Student: The target is small ribosomal subunit protein bS6 from Spirochaeta thermophila: MTSLAISLKMVRQAEKRRKTVRTYELVCVFRSEQELYAQGKQKTVEVLSKHEAQIQKEEDMGERQLAYQIKKQTRGHYYVWVFNAKPEIISKLEHDLKYIPEVLRFLVTRVDTK

The starting antibody Fv, with its heavy chain (HC) and light chain (LC) each numbered sequentially: VH: EVQLVQSGAEVKKPGESLKISCKGSGYDFDFYRIGWVRQMPGKGLEWMGIIFIFFDVARYSPSFQGQVTISADKSISTAYLQWSSLKASDTAMYYCARGLGYWSVLGFWGQGTLVTVSS VL: DIVMTQSPDSLAVSLGERATINCKSSQSYLSSSSSKNNAAWYQQKPGQPPKLLIYWTDERASGVPDRFSGSGSGTDFTLTISSLQAEDVAVYYCQQSYRNTLTFGQGTKVEIK

Backbone model:
Amino acid sequence: MTSLAISLKMVRQAEKRRKTVRTYELVCVFRSEQELYAQGKQKTVEVLSKHEAQIQKEEDMGERQLAYQIKKQTRGHYYVWVFNAKPEIISKLEHDLKYIPEVLRFLVTRVDTK
Amino acid sequence: EVQLVQSGAEVKKPGESLKISCKGSGYDFDFYRIGWVRQMPGKGLEWMGIIFIFFDVARYSPSFQGQVTISADKSISTAYLQWSSLKASDTAMYYCARGLGYWSVLGFWGQGTLVTVSS
Amino acid sequence: DIVMTQSPDSLAVSLGERATINCKSSQSYLSSSSSKNNAAWYQQKPGQPPKLLIYWTDERASGVPDRFSGSGSGTDFTLTISSLQAEDVAVYYCQQSYRNTLTFGQGTKVEIK
Repeated sequence: MTSLAISLKMVRQAEKRRKTVRTYELVCVFRSEQELYAQGKQKTVEVLSKHEAQIQKEEDMGERQLAYQIKKQTRGHYYVWVFNAKPEIISKLEHDLKYIPEVLRFLVTRVDTK
Repeated sequence: EVQLVQSGAEVKKPGESLKISCKGSGYDFDFYRIGWVRQMPGKGLEWMGIIFIFFDVARYSPSFQGQVTISADKSISTAYLQWSSLKASDTAMYYCARGLGYWSVLGFWGQGTLVTVSS
Repeated sequence: DIVMTQSPDSLAVSLGERATINCKSSQSYLSSSSSKNNAAWYQQKPGQPPKLLIYWTDERASGVPDRFSGSGSGTDFTLTISSLQAEDVAVYYCQQSYRNTLTFGQGTKVEIK
């Protein structure tokens, strides 16, 4: 199982893809070491900015034990961004996040309105 | 359509164990969170905890930490709420609910499971 | 350690009149750079599960009639039903979240006068 999140399923309606900004949630699990956590957050904000994602809210969810090791780590620091973006940039965002070493895992989910 | 179907009502005695279920359908089960909410007879809503299914991590309200276990089985799209030893004060309606994709907002609700614990 | 306090505990309103429910949190939770608080409102009718009405302070959930609106900031949040209908008889709960903790208000019962 790859560590990449699958978020493209949220982009199912072609008409919505063409016109509208959607709300998404990004959950990141960062390296928990203070400097690496700070670097991971900074790099993630840069990726969001690069793709013109408009951050609406962010929450530090704290450090915790991982359910299983990820990249030889047993702990991670969870952080959440809620952002607005066009659906077509999500796959590009995910590609960039994959290559941030300080990001252990991530998940992008579209916020449902139903 | 998103649906959450909960297991049926339970009548138990103090000291017995119990595991109730919440089966999700109509969406990608692993990508969304499932929360549990208690409603005691004639009382308001109480958040018990949530499971981040994708990360396999449960978080609990301080009032319920150590009192219950929240888990999930991805292979059958089912979340669980479990007691190792029930008390009469556990008599309540229990709801599961799915987040909108934003963990703190419970957009889709199961029908509820009534648990009655009496001697 | 957030306490959400709703007022009033119960409210009787004539059909077609405005109903207003207030919710106050014990602390202001603006720890992020967001422009809106994460406050939500739920409706619960007898024998039914809760239903989401409003999230993000003022966003209506899908299928929720326009007569329901939310507002507020900081510690003070309001749900307004602009023209009460018979089917709006229910208990209403506010909810706020911060750092993985969700807290519900105690509920407000709305009745027809």

Every structure and outcome here is a model's prediction, and none is a measurement.

What happens in the first trial, HC Y32N/F108Y?

Tutor: Predicted binding is greatly reduced. In the starting design, our template, HC Y32 in CDR-H1 rests against target T109, and HC F108 in CDR-H3 against target D112 and K114. After the swaps, the model cannot place the antibody reliably. One removes a ring and the other adds a hydroxyl, but either could be responsible.

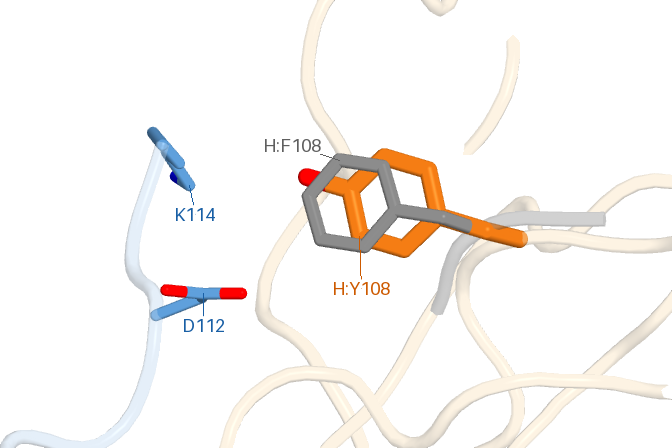
HC F108Y near target D112 and K114, with the old side chain gray, the new one orange and target residues blue. These views use one predicted model apiece and draw its polar contacts as dashes; the discussion ignores those that don't recur across predictions.

Student: How about HC F52Y with LC S32D?

Tutor: That pair ranks far worse. HC F52 in CDR-H2 lies against target M61, while LC S32 in CDR-L1 only grazes target E58. The variant has no dependable pose. A hydroxyl may suit the nonpolar contact poorly, or the new aspartate may repel E58; this trial cannot separate them.

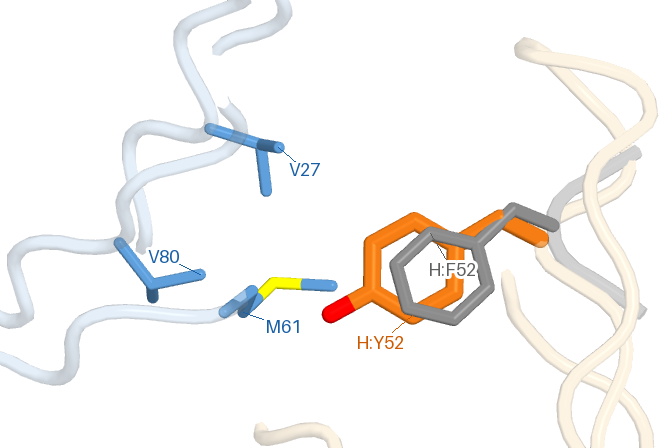
HC F52Y with target V27, M61 and V80.

Student: And HC F54Q on its own?

Tutor: It is much less likely to bind, by the model. HC F54 in CDR-H2 nestles against target R105 and L107, with a backbone hydrogen bond to R105. With glutamine, no convincing complex emerges. Glutamine has the same backbone, so the loss of the broad, hydrophobic ring is the likely cause.

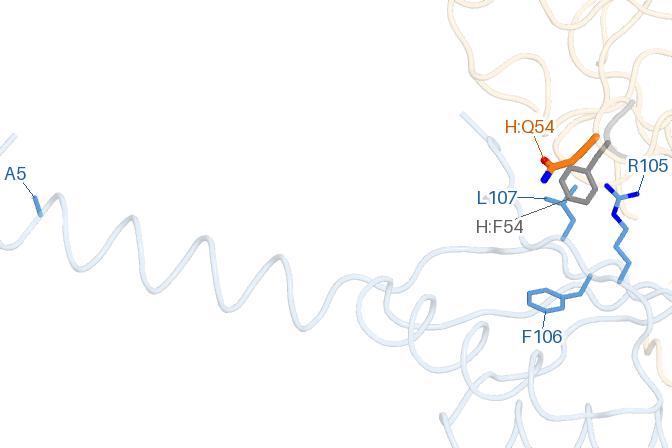
HC F54Q with target A5, R105, F106 and L107.

Student: What does HC R33D do?

Tutor: The calculation strongly disfavors it. HC R33 in CDR-H1 forms a salt bridge with target E25, and with aspartate the pose becomes uncertain. Reversing the charge presumably turns attraction into repulsion.

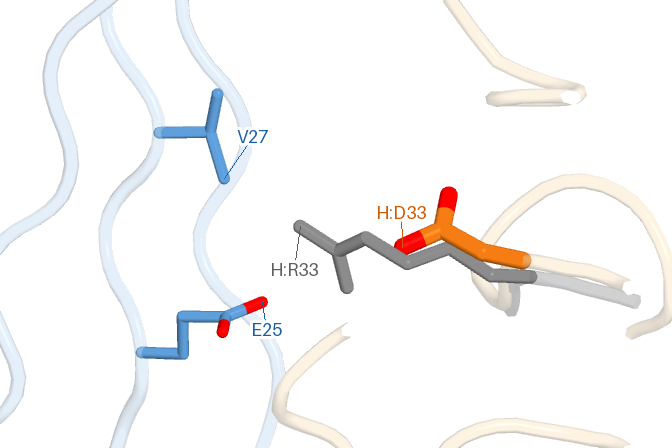
HC R33D with target E25 and V27.

Student: Next is LC R99H.

Tutor: It ranks worse. LC R99 in CDR-L3 lies along target D60, making a salt bridge to its side chain and a hydrogen bond to its backbone. Histidine keeps only the hydrogen bond, probably because it is shorter and mostly uncharged.

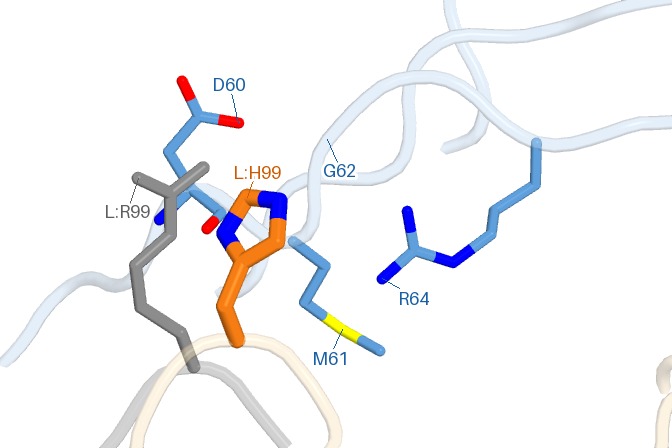
LC R99H with target D60, M61, G62 and R64.

Student: What about HC D56T?

Tutor: Predicted binding is reduced. Either side chain at this CDR-H2 position just brushes target A67, so the local contact explains little. Farther away, LC R99 loses its salt bridge and hydrogen bond to target D60, and HC F108 leaves target K114. That suggests a shift in how the antibody sits.

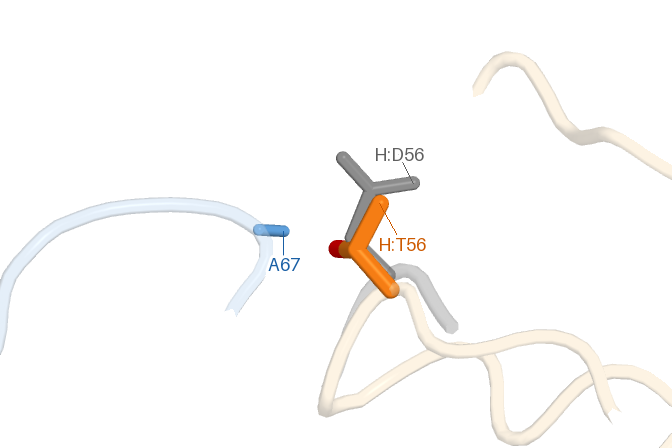
HC D56T beside target A67.

Student: How does HC G107Q fare?

Tutor: It is disfavored by the calculation. HC G107 in CDR-H3 skims target K114, and glutamine merely skims target D112 instead. LC R99 gains contact with target E59, but HC Y32 leaves target T109, and HC W103 loses both its contact with target M61 and its backbone hydrogen bond to target E25. The loop may need glycine's small size or flexibility.

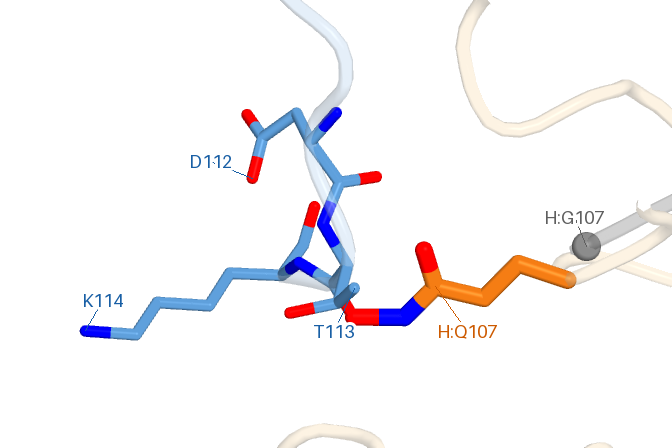
HC G107Q with target D112, T113 and K114.

Student: Now take HC F31K with LC S35T.

Tutor: This pair ranks better and becomes the template. In CDR-H1, lysine leans on target L107 as phenylalanine did, plausibly through the hydrocarbon part of its side chain. In CDR-L1, threonine stays at the fringe of target Q56, like serine. HC F108 loses contact with target K114. These contacts do not explain the gain, and neither swap can be credited alone.

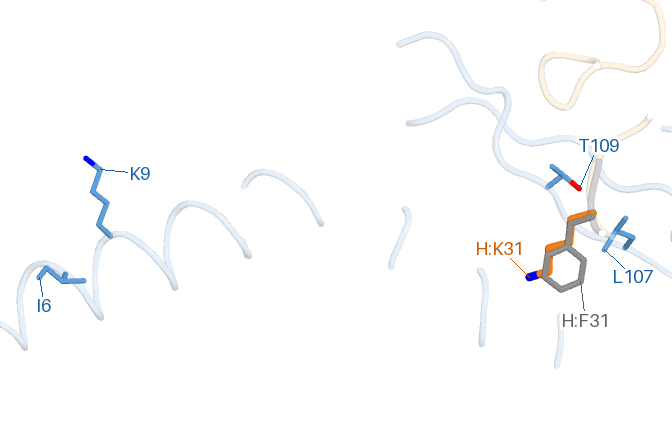
HC F31K with target I6, K9, L107 and T109.

Student: What comes of HC V57D?

Tutor: Predicted binding is improved, and the swap joins the template. Valine at this CDR-H2 position simply rests against target R64. Aspartate forms a salt bridge with R64 and a hydrogen bond with target Y78. The gain probably comes from giving both a polar partner, which valine's side chain cannot be.

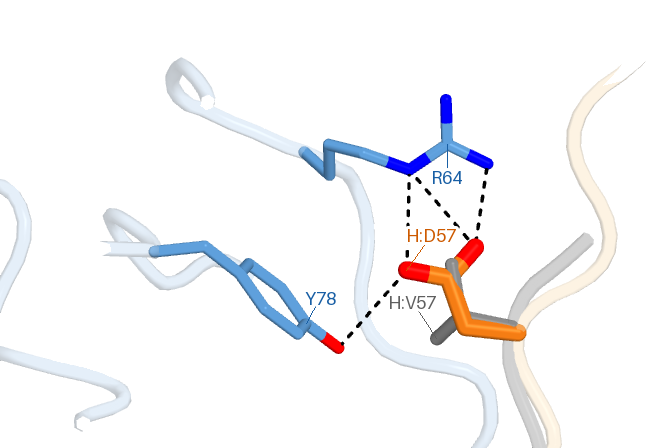
HC V57D with target R64 and Y78.

Student: And HC D57E together with LC S33N?

Tutor: The result is less likely to bind, by the model. Glutamate keeps the bonds to target R64 and Y78 and also presses against Y78. In CDR-L1, LC S33 touches target E58, and asparagine adds a hydrogen bond to it. The contacts therefore do not account for the drop, and we cannot tell which swap causes it.

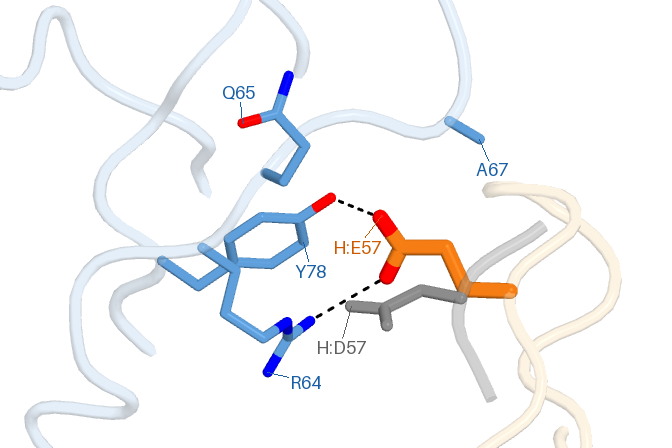
HC D57E with target R64, Q65, A67 and Y78.

Student: What about HC L100Q with LC S34R?

Tutor: They rank worse. HC L100 in CDR-H3 sits against target D112, and their backbones share a hydrogen bond. Glutamine loses this, only grazing target E25, V111 and D112. In CDR-L1, LC S34 contacts target K57, whereas arginine just brushes target E58. HC Y102 moves from target V82 toward E25, M61 and V80, HC W103 leaves M61, and the salt bridge from HC R33 to E25 breaks. Either swap could drive this rearrangement.

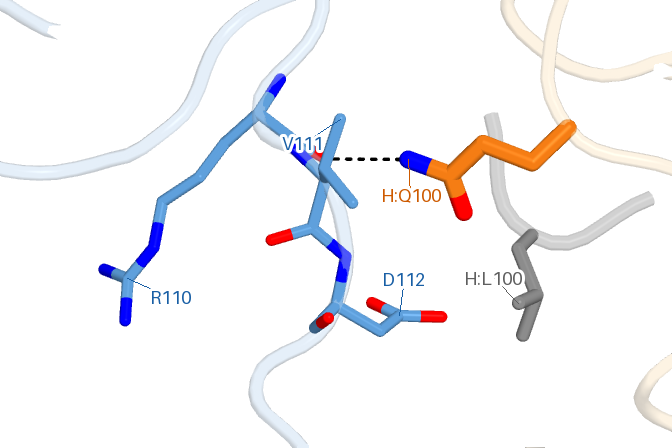
HC L100Q with target R110, V111 and D112, the old binder laid onto the new pose.

Student: How does HC Y102I compare with the template?

Tutor: Predicted binding is essentially unchanged, so the template stays. HC Y102 in CDR-H3 touches target K57, V82 and V111. Isoleucine gives up K57 but keeps the valines, and HC K31 gains a backbone hydrogen bond to target T109. Covering the valines with something hydrophobic seems to matter more than having a ring.

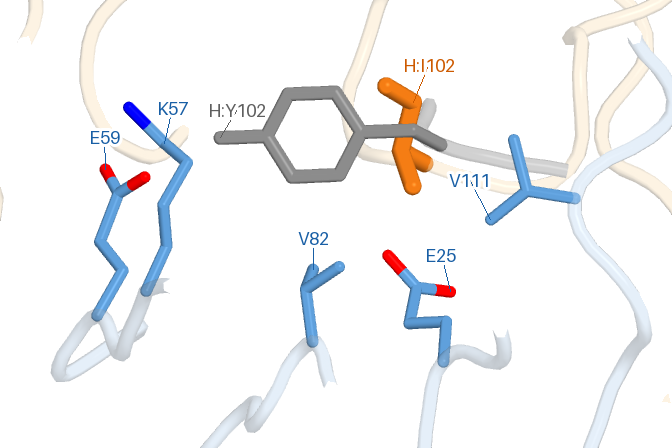
HC Y102I with target E25, K57, E59, V82 and V111.

Student: And its neighbor, with HC G101Y?

Tutor: The calculation disfavors it. Glycine lies in light contact with target E25, T109, R110 and V111. Tyrosine settles against target V82 and V111, and HC Y102 gains a backbone hydrogen bond to E25, but LC W56 in CDR-L2 loses V82. The new ring may be crowding a patch that is already covered.

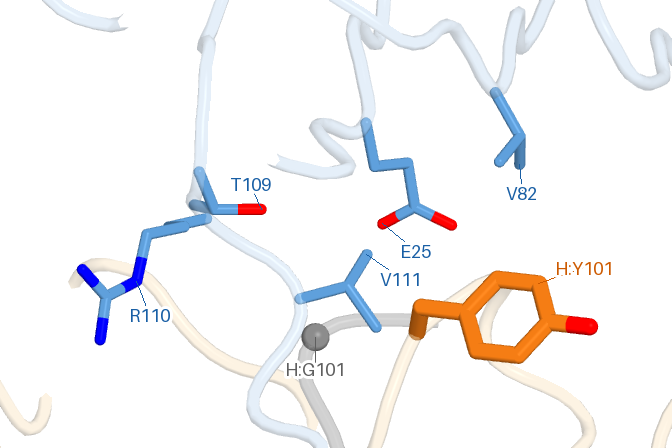
HC G101Y with target E25, V82, T109, R110 and V111.

Student: What happens with HC K31G/L100I?

Tutor: It ranks about the same and is not carried forward. Glycine gives up lysine's contact with target L107 but makes a backbone hydrogen bond to target T109. Isoleucine keeps leucine's contact and backbone bond with target D112 and also reaches target V111 and T113. HC R98 gains a hydrogen bond to the D112 backbone, and HC F108 meets target T113 and K114. Both swaps may be neutral, or their effects may cancel.

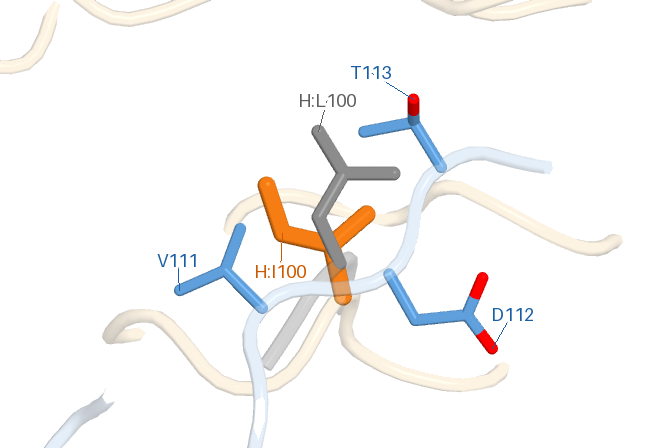
HC L100I with target V111, D112 and T113.

Student: What does HC F55I give?

Tutor: Predicted binding is reduced. HC F55 in CDR-H2 spreads across target V27, V29, Y78, R105 and L107. Isoleucine picks up target I70 but lets go of V27 and L107, although HC F54 now reaches V27. Being hydrophobic is apparently not enough here, and the ring's breadth seems to count.

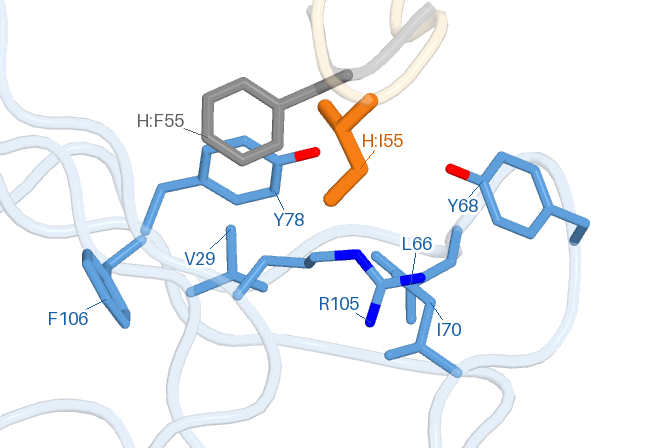
HC F55I with target V29, L66, Y68, I70, Y78, R105 and F106.

Student: How about HC F52A?

Tutor: It is about as likely to bind, by the model, and the template stands. HC F52 now rests on target V27, while alanine makes no lasting contact. HC Y102 moves onto V27 and gains a backbone hydrogen bond to target E25, and HC W103 meets target E58, perhaps compensating. Meanwhile, HC Y102 and LC W56 leave target V82, and HC R33 loses its salt bridge to E25. So that bridge looks dispensable in this arrangement, and the earlier HC R33D result may owe much to repulsion.

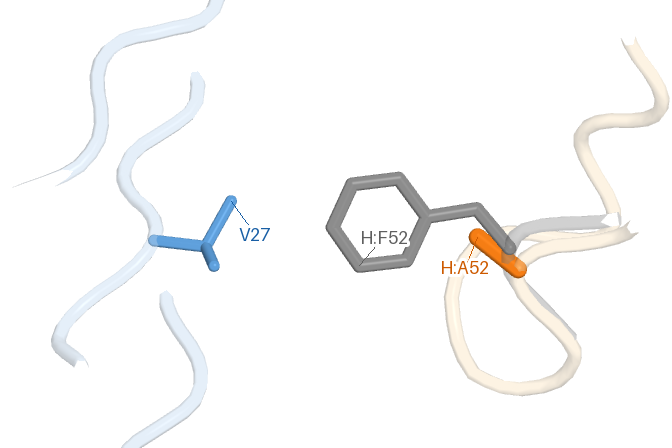
HC F52A beside target V27.

Student: And HC F54I/F55N?

Tutor: It ranks far worse. Isoleucine at 54 loses the ring's hold on target R105 and L107 and the backbone bond to R105, only skimming target Y68 and L107. Asparagine at 55 trades a broad hydrophobic contact for a hydrogen bond to target Y78. HC Y102 shifts from target V82 toward E25, V27 and L107. The blame cannot be divided, but the single swaps also suggest that both rings matter.

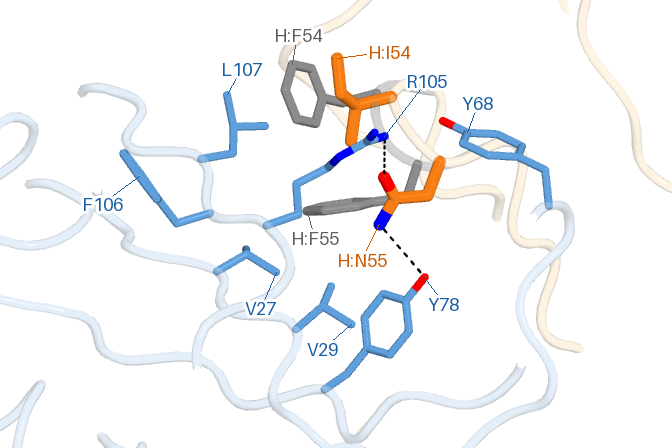
HC F54I/F55N with target V27, V29, Y68, Y78, R105, F106 and L107.

Student: Which design is best overall?

Tutor: The one carrying HC F31K/V57D and LC S35T, which ranks far better than the start and has a confidently predicted interface: VH: EVQLVQSGAEVKKPGESLKISCKGSGYDFDKYRIGWVRQMPGKGLEWMGIIFIFFDDARYSPSFQGQVTISADKSISTAYLQWSSLKASDTAMYYCARGLGYWSVLGFWGQGTLVTVSS VL: DIVMTQSPDSLAVSLGERATINCKSSQSYLSSSSTKNNAAWYQQKPGQPPKLLIYWTDERASGVPDRFSGSGSGTDFTLTISSLQAEDVAVYYCQQSYRNTLTFGQGTKVEIK

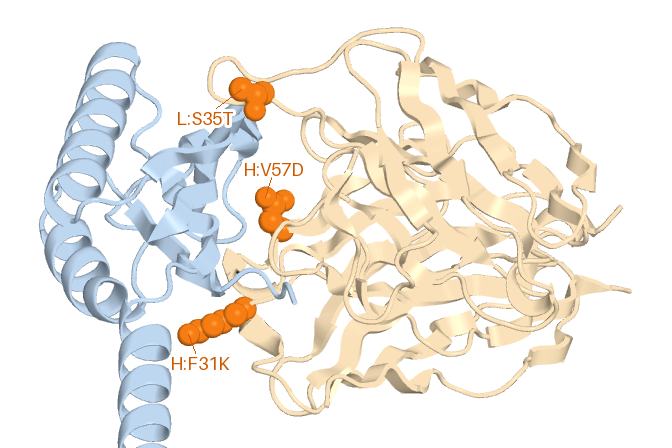
The whole final complex, with the target pale blue, the binder pale orange and side chains that differ from the start as orange spheres.

Student: What does this target want from a binder?

Tutor: The predictions favor aromatic rings at HC 54 and 55, covering the target's strand residues V27, V29, Y78, R105 and L107. Nearby, they favor aspartate at HC 57, paired with target R64 and Y78. Arginine is preferred over aspartate at HC 33, facing target E25, and over histidine at LC 99, beside target D60, though the final model lacks the D60 salt bridge.

In CDR-H3, the favored designs have leucine or isoleucine at HC 100, backbone-bonded to target D112, and HC R98 forms a salt bridge with that same residue in the final model. Tyrosine or isoleucine at HC 102 covers target V82 and V111. HC 31 and 52 appear to need no ring.

The calculations argue against replacing the rings at HC 54 and 55, putting an acid opposite target E25, swapping HC D56 for threonine, or putting bulky residues in place of the glycines at HC 101 and 107. Extra contacts alone do not ensure better predicted binding.